# Fitting a nanobody to a ferredoxin-type domain

How can one binder satisfy greasy side chains, positive charges and exposed backbone within a single patch? That is the problem posed by this 2Fe-2S ferredoxin-type domain-containing protein. Structures and outcomes here are all computed: a model judges each interface, and nothing is measured at the bench.

Target: MPKVVILKDGLRHEGEVRPNTNLVVRAGIKQFPFPHLRYSCGMGKCATCTCKVHQGAEHLAEPNWKEKKQLGERLEQGYRLACQLWINHDIEISQDDATAS

Starting nanobody: QVKLEESGGGSVQTGGSLRLTCAASGRTDSILLMGWFRQAPGKEREFVSGILWDTGTPGYADSVKGRFTISRDNAKNTVDLQMNSLKPEDTAIYYCAALRMYRDGDGYEFTFYWGQGTQVTVSS

Numbering runs sequentially along each chain, not by an antibody scheme. Each step changes the working design, the best nanobody so far, in its binding loops (CDRs).

## Step 1

What follows from G to R at position 50 (CDR2) with D to N at position 104 (CDR3)?

Prediction: Affinity falls sharply. Position 50 still only grazes target I29, while N104 keeps its backbone hydrogen bond to target W65 but stops packing against W65 and K66. The pose shifts, costing binder L32 and L52 hydrophobic contacts. Neither change can be blamed alone.

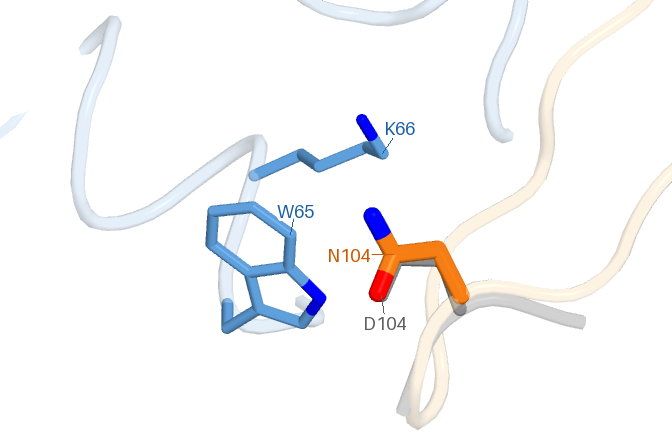
D to N at position 104 beside target W65 and K66, with the old side chain gray, the new orange and target residues blue. These views use one predicted model apiece and draw its polar contacts as dashes; some don't hold up in repeat predictions, and the text doesn't count them.

## Step 2

How does D to R at position 106, in CDR3, fare?

Prediction: It badly underperforms in silico. D106 hydrogen-bonds to target N64 and the W65 backbone; with arginine, the model cannot place the binder reliably. A long cation probably suits this spot poorly.

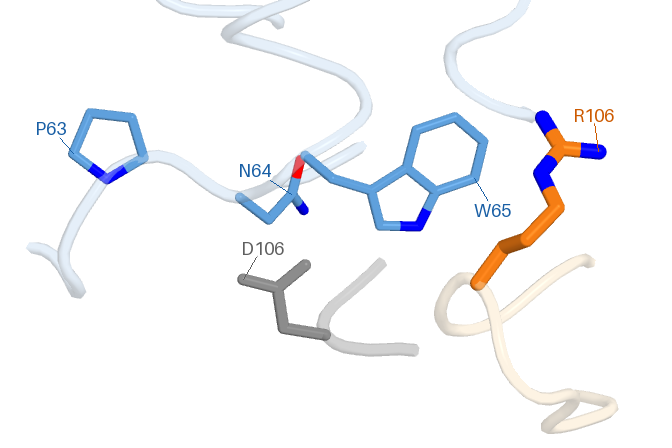
D to R at position 106, overlaid on the earlier pose, near target P63, N64 and W65.

## Step 3

What about D to S at position 106 with Y to N at position 108, both in CDR3?

Prediction: Binding is far less likely, by the model, and no dependable pose emerges. The pair removes both D106's carboxylate and the ring resting on target Q84 and W86; either loss could matter.

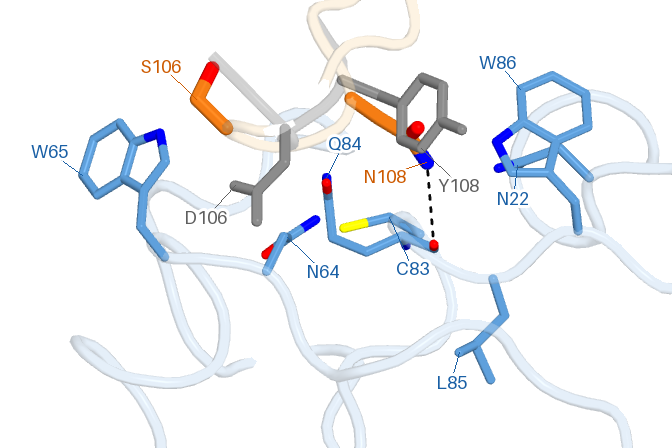
D to S at position 106 and Y to N at position 108, near target N64, W65, Q84 and W86.

## Step 4

What does T to D at position 55, in CDR2, do?

Prediction: Affinity rises, and this becomes the working design. Threonine merely lies against target R18. Aspartate keeps that contact and adds a salt bridge, the likely source of the gain.

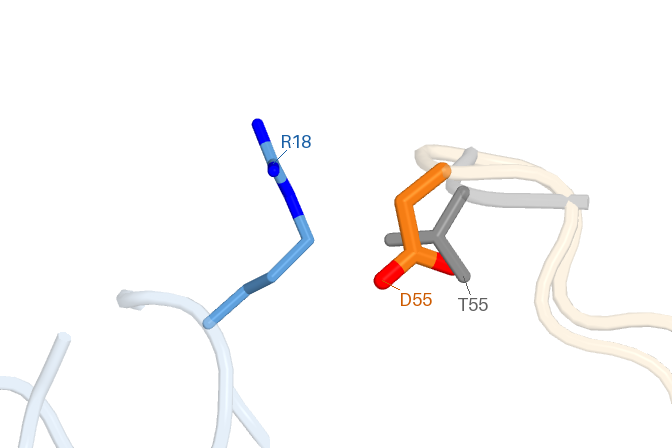
T to D at position 55 beside target R18.

## Step 5

How does T to V at position 57, in CDR2, compare?

Prediction: The two are about level by the score, so threonine stays. Both similarly shaped residues rest against target Q31, suggesting the hydroxyl contributes little.

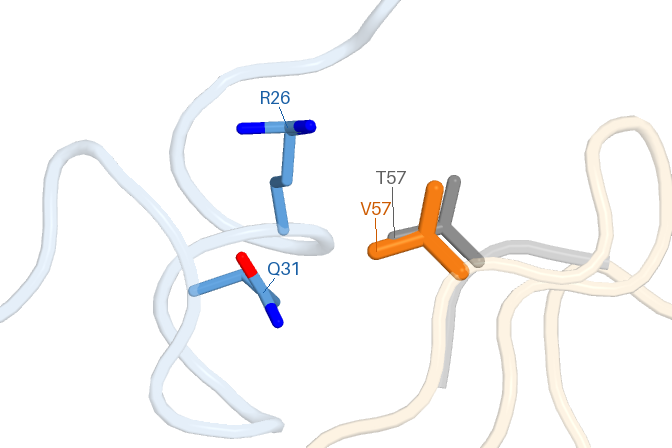
T to V at position 57 near target R26 and Q31.

## Step 6

What comes of E to P at position 109, in CDR3?

Prediction: A much weaker binder is expected, with no trustworthy pose. E109 forms a salt bridge with target K66. Proline removes the charge and constrains the backbone, and either could be responsible.

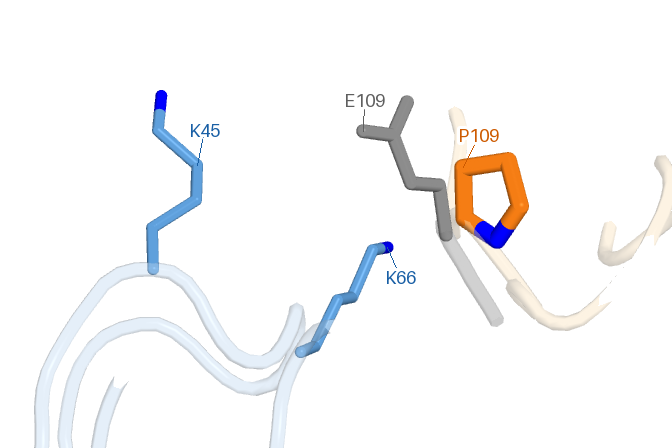
E to P at position 109 near target K45 and K66.

## Step 7

What is the effect of D to E at position 55, in CDR2?

Prediction: Affinity hardly moves, and aspartate stays. The longer glutamate still touches target R18 but forms its salt bridge with target R26 instead. Either arginine seems an adequate partner.

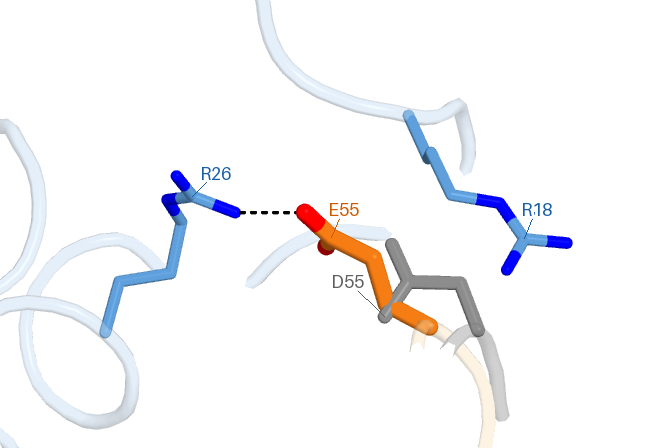
D to E at position 55 with target R18 and R26.

## Step 8

How does F to R at position 110, in CDR3, turn out?

Prediction: It is superior by the score and joins the working design. Phenylalanine contacts target V25, G42 and W86. Arginine lies along G42 and M43 and hydrogen-bonds to the C41 backbone, while binder M101 replaces L32 against W86. Reaching that loop's backbone plausibly outweighs the lost aromatic packing.

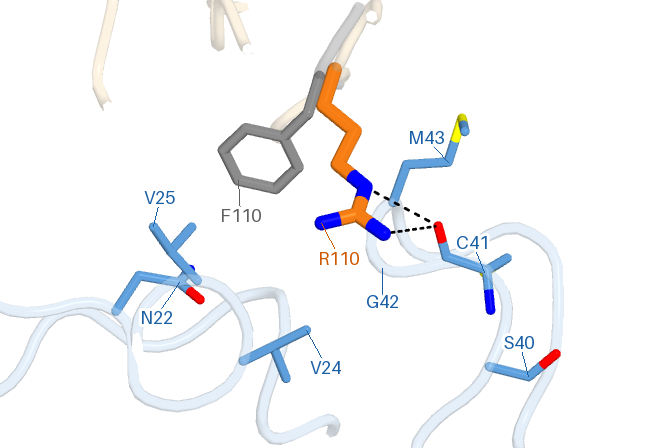
F to R at position 110 near target V25, C41, G42 and M43.

## Step 9

What happens with G to A at position 59, in CDR2?

Prediction: The design is far inferior by the score. Both residues just brush target I29 and Q31, but neighboring binder P58 loses its backbone hydrogen bond to Q31. Glycine may permit a backbone shape or close approach that alanine cannot.

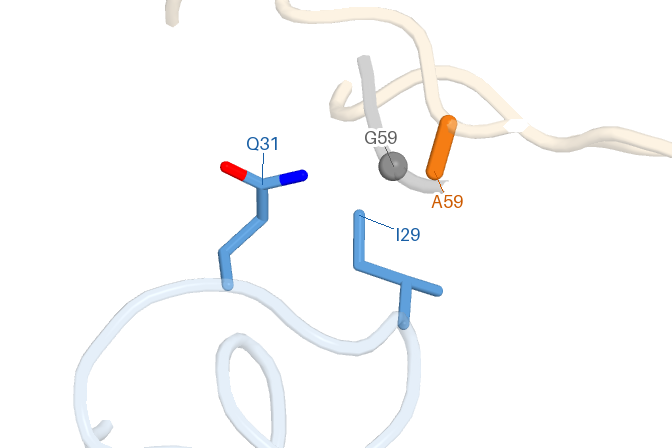
G to A at position 59 beside target I29 and Q31.

## Step 10

What results from L to A at position 32, in CDR1?

Prediction: It performs about equally in silico, and leucine stays. Alanine nearly loses touch with target V25, but binder M101 now meets V25 and binder L52 meets target R26, perhaps compensating.

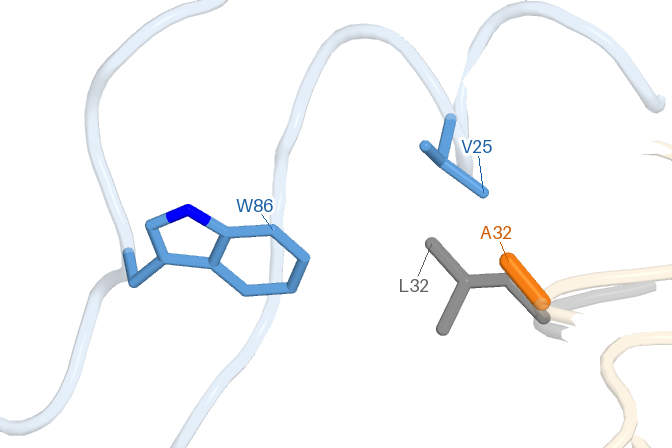
L to A at position 32 near target V25 and W86.

## Step 11

How does the model treat G to L at position 59, in CDR2?

Prediction: Affinity drops steeply. Leucine only skims target I29, while binder L52, D55 and T57 stop packing on I29, R18 and Q31, respectively. New contacts from binder L52 and D54 to R18 do not make up for it. As with alanine, a side chain here seems to disturb its neighbors.

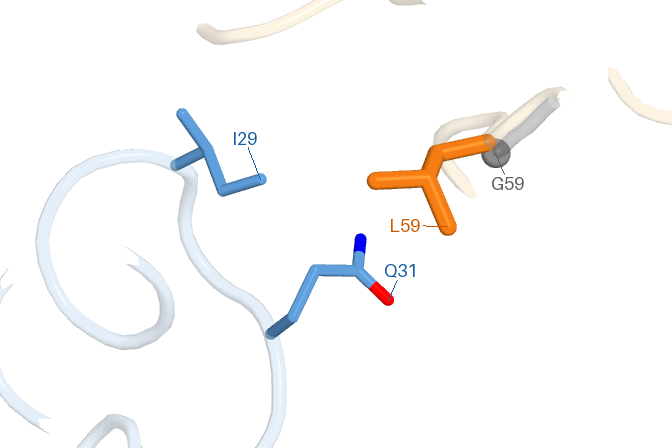
G to L at position 59 near target I29 and Q31, with the old binder overlaid on the new pose.

## Step 12

Where does G to Y at position 107, in CDR3, lead?

Prediction: It is much less likely to bind, by the model. Tyrosine presses against target N64, W65 and K66, which glycine scarcely touches. However, binder D104 and Y108 lose backbone hydrogen bonds to W65 and K66, so the ring probably displaces the loop.

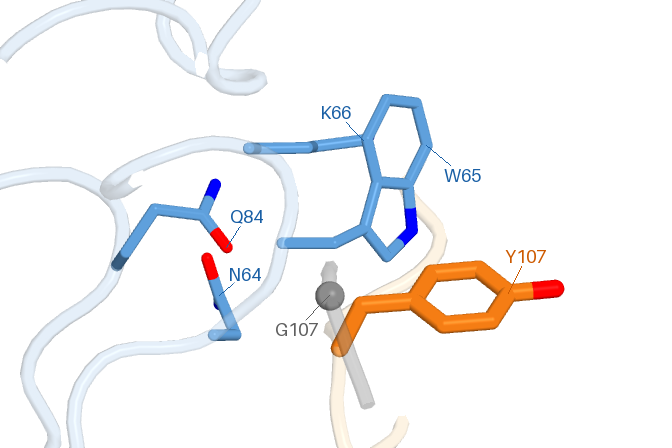
G to Y at position 107 near target N64, W65, K66 and Q84.

## Step 13

What does D to I at position 106, in CDR3, bring?

Prediction: A weaker binder is expected. Isoleucine lies against target W65 and K66 and bonds to them backbone to backbone, but the N64 contacts go, as does binder D104's hydrogen bond to W65. Hydrophobic bulk seems a poor substitute for aspartate.

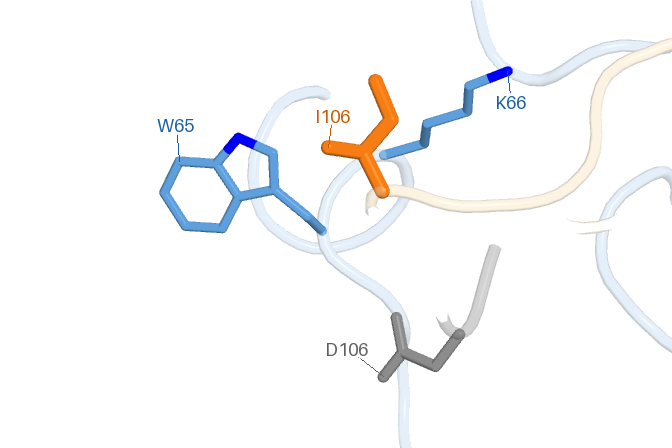
D to I at position 106 near target W65 and K66, with the old binder overlaid on the new pose.

## Step 14

How do D to N at position 106 and Y to Q at position 108 fare together in CDR3?

Prediction: They underperform heavily in silico. N106 loses aspartate's hydrogen bonds and only grazes target W65. Q108 hydrogen-bonds to target W86 but gives up backbone bonds to K66 and Q84. Each change's share is unknown.

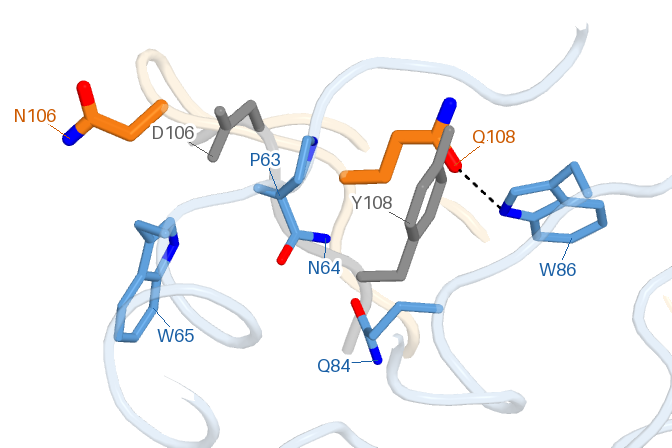
D to N at position 106 and Y to Q at position 108, near target N64, W65, Q84 and W86.

## Step 15

What about D to T at position 106 with R to Y at position 110, both in CDR3?

Prediction: Affinity falls a long way. T106 keeps aspartate's contacts. Y110 trades target C41 and M43 for packing on W86 and hydrogen bonds to N22 and the C83 backbone. These contacts do not explain the drop, though both changes remove a charge.

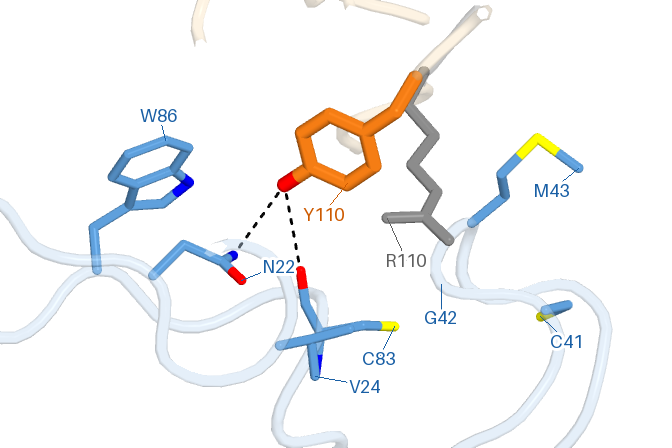
R to Y at position 110 near target N22, C41, M43, C83 and W86.

## Step 16

What follows from T to L at position 57 (CDR2) with Y to W at position 108 (CDR3)?

Prediction: The pair outperforms the working design in silico and is kept. L57 touches target R26 as well as Q31. W108 preserves the backbone bonds to target K66 and Q84 and the packing on W86. Extra nonpolar surface may help, but neither change is tested alone.

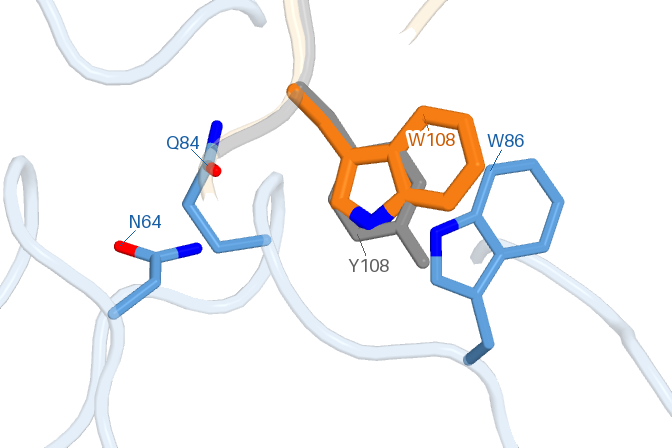
Y to W at position 108 near target N64, Q84 and W86.

## What this target wants

The best design carries D55, L57, W108 and R110. It has a confidently modelled interface and is expected to bind far more strongly than the starting nanobody.

Final nanobody: QVKLEESGGGSVQTGGSLRLTCAASGRTDSILLMGWFRQAPGKEREFVSGILWDDGLPGYADSVKGRFTISRDNAKNTVDLQMNSLKPEDTAIYYCAALRMYRDGDGWERTFYWGQGTQVTVSS

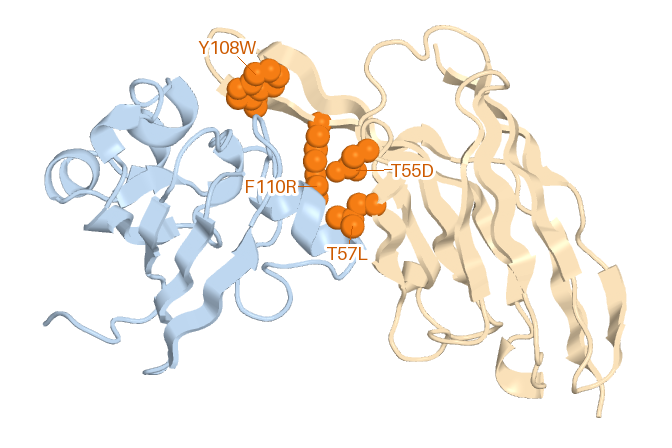
The final complex, with the target pale blue, the binder pale orange and side chains differing from the start as orange spheres.

In CDR3, the predictions favor aspartate at 106 against target N64 and W65, glutamate at 109 facing K45 and K66, and arginine at 110 reaching the C41 backbone. They also lean toward an aromatic at 108 against W86, although that position only changes alongside others.

In CDR2, they favor either acid at 55 near target R18 and R26, and accept nonpolar residues at 57. Binder L33, F47, L52 and L99 cover the hydrophobic target residues I29 and V25 but go untested, while L32 tolerates trimming.

The predictions argue against replacing the glycines at 59 and 107, substituting D106, or putting proline at 109. Added contact appears to be a poor trade when it costs neighboring backbone hydrogen bonds.